The target is a phasin domain-containing protein from Nakamurella multipartita.

Target sequence: MGGDATTLDAQSTAWFETFCTGLQPLNALRNVDSQQGLADAMTQAGQAFQATAAQLATLPPPTFEGGSELSQTSQAAMQSFGQTFTEFGQRVLTIKDGDTAAQQQFQQDLQAAAAESPAAQIKLNPELTKAVQQIPACQTLGSS

Starting nanobody (numbered sequentially, not by an antibody scheme): EVQLVESGGGLVQAGGSLRLSCVASGIISFLFFMAWYRQPPGNERDWVATIFAGYKFYADSVKGRFTVSRDNAKNTLYLQMNSLEPEDTATYYCWDVLFGIWGQGTLVTVSS

Co-folded model of the target and the binder:
Amino acid sequence: MGGDATTLDAQSTAWFETFCTGLQPLNALRNVDSQQGLADAMTQAGQAFQATAAQLATLPPPTFEGGSELSQTSQAAMQSFGQTFTEFGQRVLTIKDGDTAAQQQFQQDLQAAAAESPAAQIKLNPELTKAVQQIPACQTLGSS
Amino acid sequence: EVQLVESGGGLVQAGGSLRLSCVASGIISFLFFMAWYRQPPGNERDWVATIFAGYKFYADSVKGRFTVSRDNAKNTLYLQMNSLEPEDTATYYCWDVLFGIWGQGTLVTVSS
């Protein structure tokens, strides 16, 4: 409901820039080629998520209707992902080569933990989505 | 908002192959932690496969026949299904595990 504008105001833009920058470490997970690399990438992402949650808590929320709720939910999601990625980043190092049962249990436990995050409650209408995609930090999410 | 759209379902004879696609759009579409589920007619959704970073996991019932893959440049997740059996008949869904987003599904019917 943020209106028909193709641009966000400065307060909302700064908030999304911080939010999107905090998600950038997820890009490294797409290029992991070792168990240690996975552990390192998850731990770094977890630390970044915790730092980002703290940063968002210090920023005024997006100014559009629902922006305060978006900020609160995003902080909770970042805190949840921070805990999950840090925990599972250390846990992955305990899984021995060839132990496929332990590997399957790991991914099942990770899925269950990730599903407890409130991230599914984060909703942007299509026009807000387009406006956020104009922010450079948000354009690089999910790309190399 | 992130959206996931599955395609590639259809009618195929036993022993045949299909490739399902799941195209992601929106701000948050990393595709590094994705899963395929299927819902046979009248039943619960069953896990099929997961891709997490470069790791791939499969349910025992599909291991060796199905392959999950990701094309990051196209924001697309694939499920290659070979040696299909009538028991594979289901609506197939992709799921973004991190953000809790489901696609609307694509129907696969395997005839004997």

All structures and binding outcomes here are model predictions, not measurements.

The first mutant is L98->S in CDR3, where the leucine rests against target F81 and F85. It is predicted to bind less avidly than its parent, the starting design. Serine keeps F81 but loses F85, and a small polar group is probably a poor match for these aromatic rings.

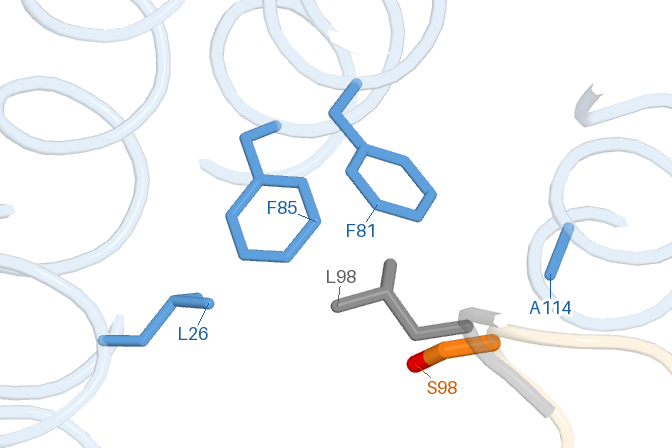
L98->S beside target F81 and F85, with the old side chain gray, the new one orange and target residues blue. Throughout, dashed lines are the polar contacts of just the one model drawn; some don't hold up in repeat predictions, and the text doesn't count them.

Next is I28->F/F57->Y. In CDR1, I28 touches target F19 and L23, while F57 in CDR2 lies along target Q103, Q104 and Q107. Predicted binding goes up, and this becomes the parent. F28 keeps the old contacts and also reaches target I122 and L124, whereas Y57 gives up Q104. Fuller coverage of a hydrophobic patch is a plausible reason, though either mutation could be responsible.

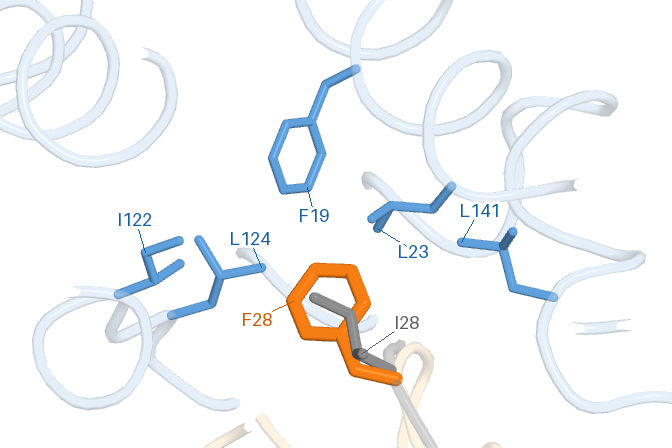
I28->F with target F19, L23, I122 and L124.

F52->Q replaces a CDR2 ring that contacts target L38, M42, F106 and L110. The result is modelled as about as tight a binder as the parent, which stays. Glutamine retains only F106, but the pose shifts and binder F33 picks up target M42 and F85, which may make up the difference.

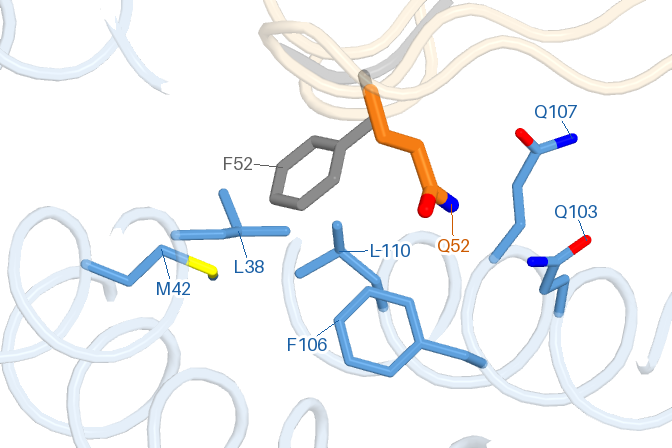
F52->Q with target L38, M42, F106 and L110.

F30->R/F52->I/Y55->R changes that ring again, along with F30 in CDR1, which touches target L26, N27, L141 and G142, and Y55 in CDR2, which sits by target S34, Q35 and L38. With these in place, the nanobody is expected to bind much as before, so none is kept. R30 hydrogen bonds to target N27 while lying along L23, L26 and L141. I52 holds target L38 and F106, and R55 forms a salt bridge with target D97. The new polar bonds may just offset the lost aromatic surface.

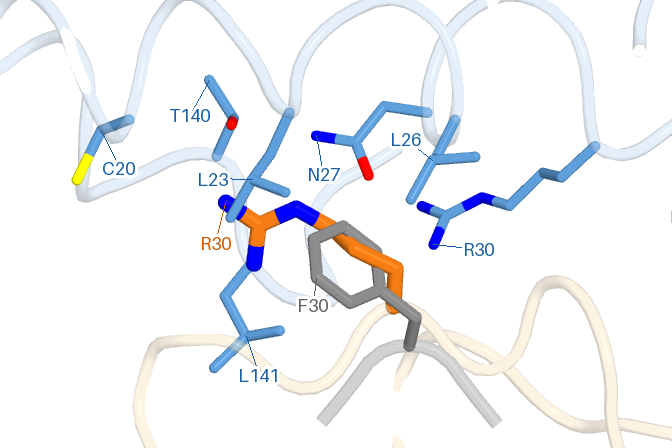
F30->R with target L23, L26, N27 and L141.

L98->F/F99->Y alters neighbors in CDR3, with L98 against target L26, F81 and F85, and F99 against target A119. This mutant is computed to bind less strongly and is dropped. F98 loses target L26, and Y99 finds no stable partner. The bulkier ring may fit badly, or the added hydroxyl may be unwelcome.

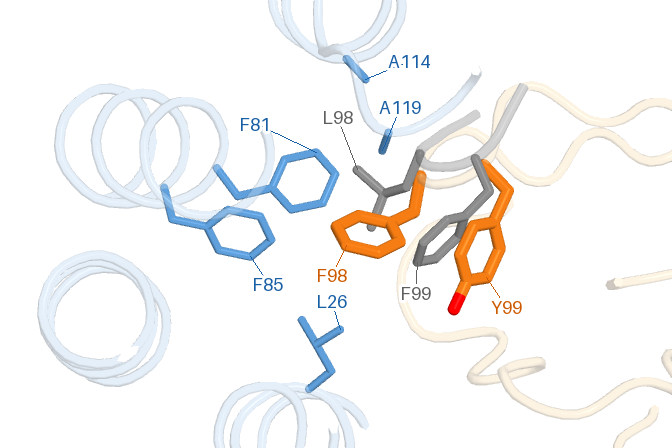
L98->F/F99->Y with target L26, F81, F85 and A119.

In F28->L/S29->G, both in CDR1, the phenylalanine spans target F19, L23, I122 and L124, while the serine only grazes target G142. Per the model, binding moves downward, so the parent stands. L28 reaches only target F19, and G29 has no lasting contact. Leucine likely underfills the patch, although glycine could also loosen the loop.

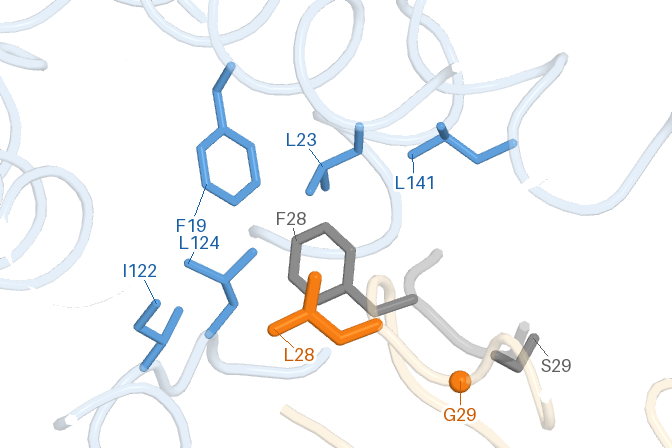
F28->L/S29->G with target F19, L23, I122 and L124.

A53->G/G100->N involves residues at the margins: A53 in CDR2 brushes target L29, R30, V32 and L38, and G100 in CDR3 brushes target A120. The mutant is predicted to bind more avidly and takes over as parent. G53 remains peripheral, N100 meets target A114, and binder Y37 gains a hydrogen bond to target Q107. The loops may settle better, but the contacts give no clear explanation.

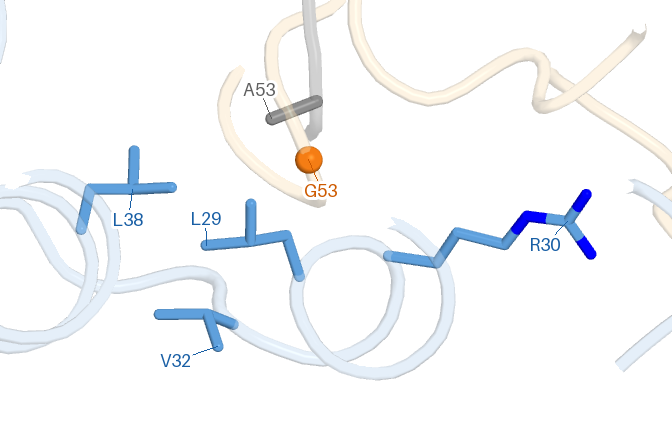
A53->G with target L29, R30, V32 and L38.

I27->T changes a CDR1 residue lying against target V132 and Q133. Predicted binding drops sharply, and the isoleucine stays. Threonine hydrogen bonds to target T129 instead, while binder F30 loses its backbone bond to target R30 and binder F32 leaves target L38 and F85. The new bond apparently cannot repay the lost nonpolar contact and the disturbance along the loop.

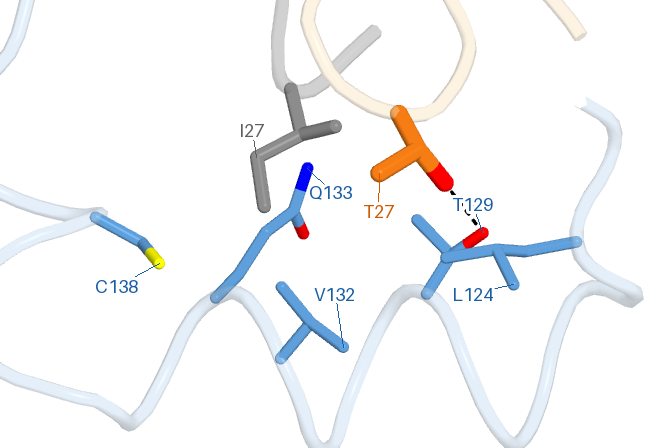
I27->T with target T129, V132 and Q133.

Then comes Y55->L, at a tyrosine that in this parent contacts just target Q35. The result is modelled as a tighter binder, and it becomes the parent. Leucine touches both Q35 and L38, and nearby binder Y57 gains target I95. A compact aliphatic side chain seems to nestle against target L38 better than the ring did.

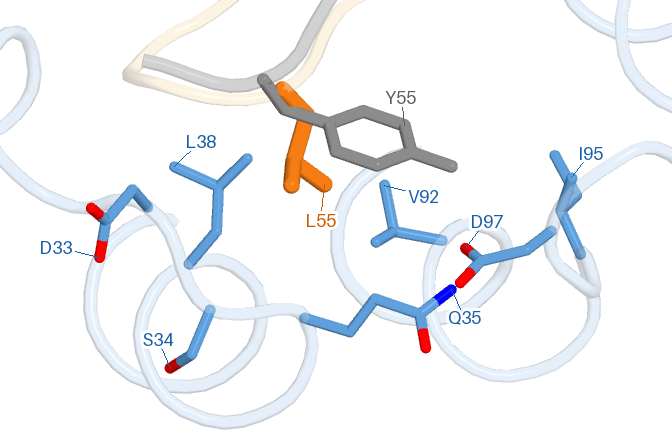
Y55->L with target Q35, L38 and I95.

F30->K/Y57->F swaps a ring spread over target L23, L26, N27, L141 and G142, and a tyrosine touching target I95, Q103 and F106. With both changes, the nanobody is predicted to bind far more loosely, so neither is kept. K30 loses target L23, L26 and N27, and F57 contacts only target Q107. Both sites shed hydrophobic contact, and since arginine at 30 was tolerated earlier, positive charge alone is an unlikely explanation.

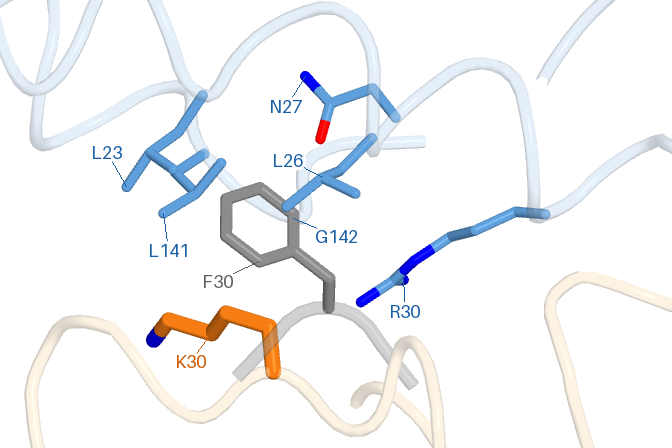
F30->K with target L23, L26, N27, L141 and G142.

G54->K adds a side chain to a CDR2 residue whose backbone hydrogen bonds to the backbone of target V32. The mutant is expected to bind about as strongly, leaving the parent unchanged. The bond survives, and lysine lies along target N31 and D33 without forming a salt bridge. There seems to be room here, but little to gain.

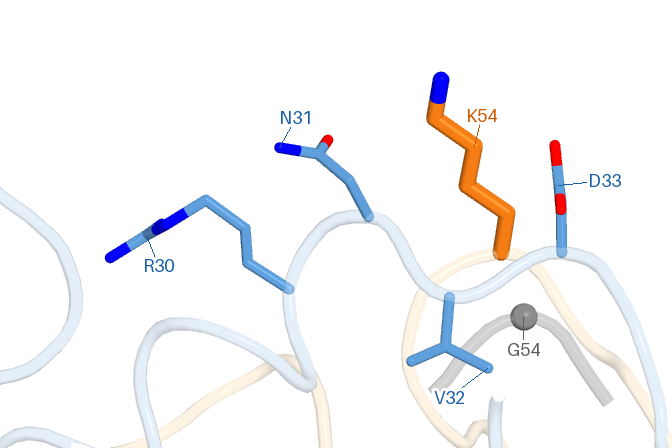
G54->K with target N31, V32 and D33.

L98->I tests an isomer of the leucine that touches target L26, F81 and F85. Computed binding moves downward, and leucine is retained. Isoleucine loses F81, and binder F32 slips off target L38, M42 and F85. Size and hydrophobicity are nearly unchanged, so shape is the likely issue.

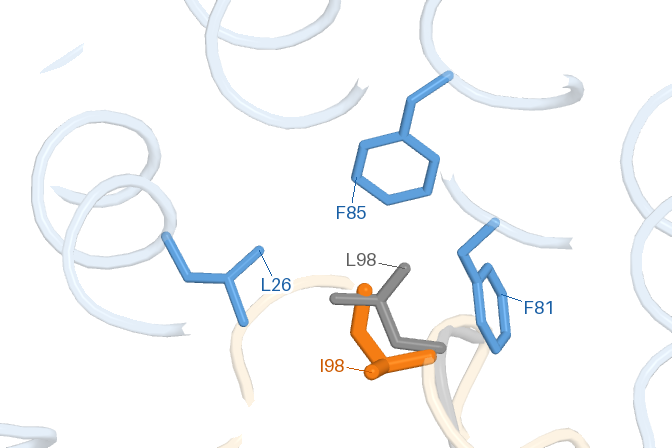
L98->I with target L26, F81 and F85.

G54->R/L55->R changes both the glycine bonded to target V32 and the leucine against target Q35 and L38. This mutant is predicted to bind less avidly and is set aside. R54 adds hydrogen bonds to target N31, and R55 forms a salt bridge with target D97, but binder F30 loses target L23 and binder F32 loses target L38. Exposed polar bonds compete with water and may be worth less than that packing.

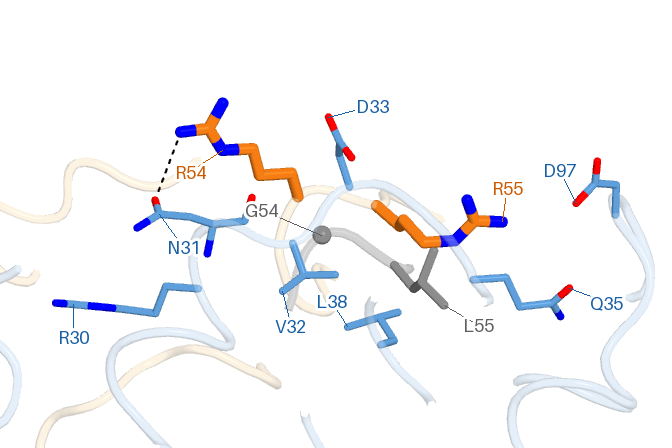
G54->R/L55->R with target N31, V32, D33, L38 and D97.

L55->K/Y57->N replaces the same leucine together with the tyrosine that meets target I95, Q103 and F106. Predicted binding falls steeply, so the parent remains. K55 keeps only target L38, and N57 trades its predecessor's contacts for a hydrogen bond to target Q107. Stripping nonpolar surface from CDR2 is the probable cost, though the mutations' shares are unknown.

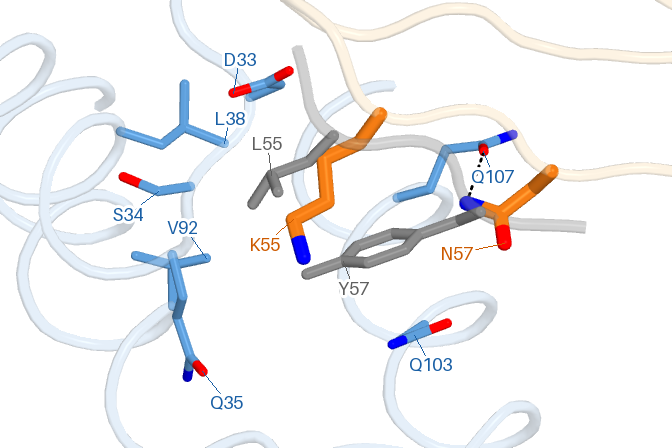
L55->K/Y57->N with target Q35, L38, Q103 and Q107.

L31->Q concerns a CDR1 residue that only skims target R30. The result is modelled as about as tight a binder and is not carried forward. Glutamine skims R30 too and nothing else changes, suggesting that this side chain contributes little.

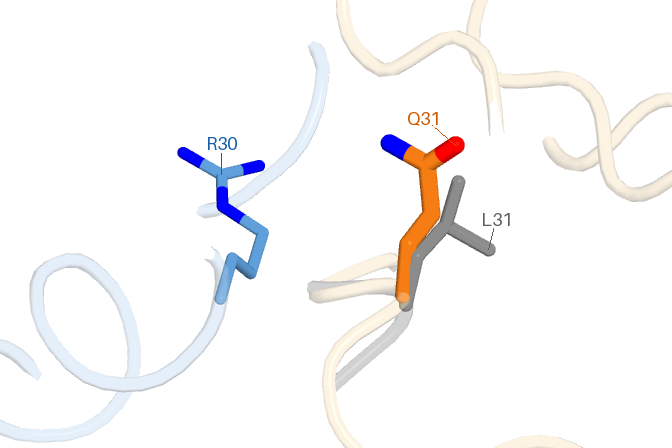
L31->Q beside target R30.

In F32->D/F52->I/G54->R, F32 of CDR1 starts out against target L29, R30, L38, M42 and F85, F52 against target L38, V92 and F106, and G54 bonded to target V32. The nanobody is expected to bind about as before, and the parent is kept. D32 retains target L29 and forms a salt bridge with R30, I52 touches only target L38, and R54 hydrogen bonds to target N31. The salt bridge may compensate, but the contacts do not really explain why losing so much packing costs so little.

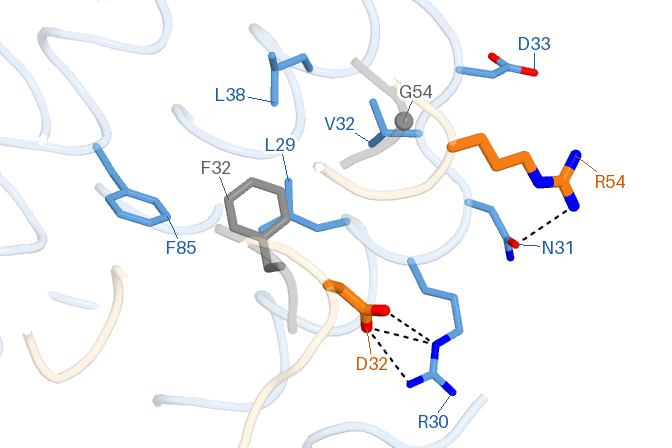
F32->D/G54->R with target L29, R30, N31, L38 and F85.

F28->W/L98->F enlarges the residue on target F19, L23, I122 and L141 and the one on target L26, F81 and F85. The mutant is computed to bind far less strongly and is discarded. Both rings keep the old contacts, with W28 adding target L124 and F98 adding target L23. However, framework hydrogen bonds from binder D60 to target T100 and binder N72 to target N31 vanish, and binder R70 comes close to the like-charged target R30. The extra bulk may push the nanobody out of register.

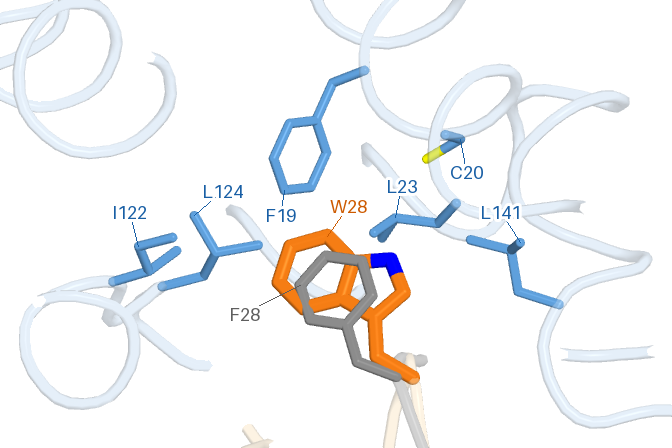
F28->W with target F19, L23, I122, L124 and L141.

F33->I/F52->I/Y58->N changes F33 in CDR1, which touches target F106 and L110, F52, which touches target L38, V92 and F106, and Y58 in CDR2, whose backbone bonds to target Q103. Per the model, binding moves upward, making this the new parent. I33 only grazes target L110, I52 contacts target L38, M42 and F106, and N58 keeps the backbone bond. Binder K63 also gains a hydrogen bond to the backbone of target G98. Smaller side chains may let the surfaces seat better, but no single mutation can be credited.

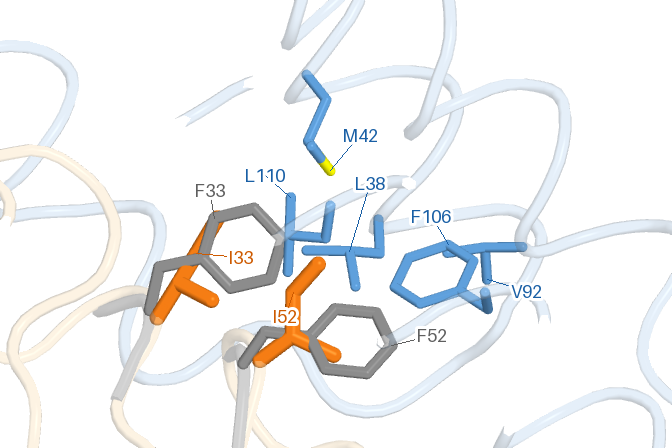
F33->I/F52->I with target L38, M42, F106 and L110.

That mutant is the best overall, carrying I28->F/F33->I/F52->I/A53->G/Y55->L/F57->Y/Y58->N/G100->N. It is predicted to bind far better than the start, with a confidently modelled interface.

Final sequence: EVQLVESGGGLVQAGGSLRLSCVASGIFSFLFIMAWYRQPPGNERDWVATIIGGLKYNADSVKGRFTVSRDNAKNTLYLQMNSLEPEDTATYYCWDVLFNIWGQGTLVTVSS

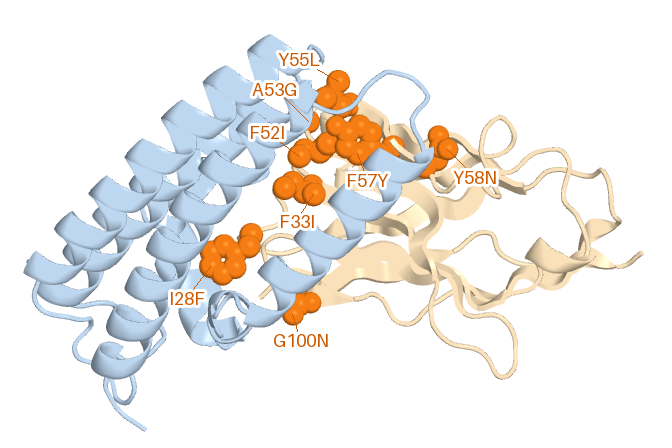
The final complex, with the target pale blue, the binder pale orange and side chains that differ from the start as orange spheres.

For this target, the predictions favor well-fitted hydrophobic side chains. The clearest cases, each backed by a mutation made alone, are isoleucine over threonine at binder 27, leucine over tyrosine at 55 beside target L38, and leucine over serine or isoleucine at 98 against target L26, F81 and F85. Combined mutants also point to phenylalanine at binder 28 for target F19, L23 and I122, and to tyrosine at 57 for target I95, Q103 and F106. Binder F30 covers target L23, L26 and L141, though arginine was tolerated there in combination.

Binder 31, 52 and 54 look more forgiving, with isoleucine at 52 suiting target L38, M42 and F106, and even the well-packed F32 could be replaced in one combination. Around these contacts, the best model has hydrogen bonds from the binder's backbone to target R30, V32 and Q103, and from framework Y37 to target Q107 and Q111. The predictions argue against enlarging 28 and 98 together, making 27 or 98 small and polar, or giving up snug packing in CDR2 for exposed charges and hydrogen bonds.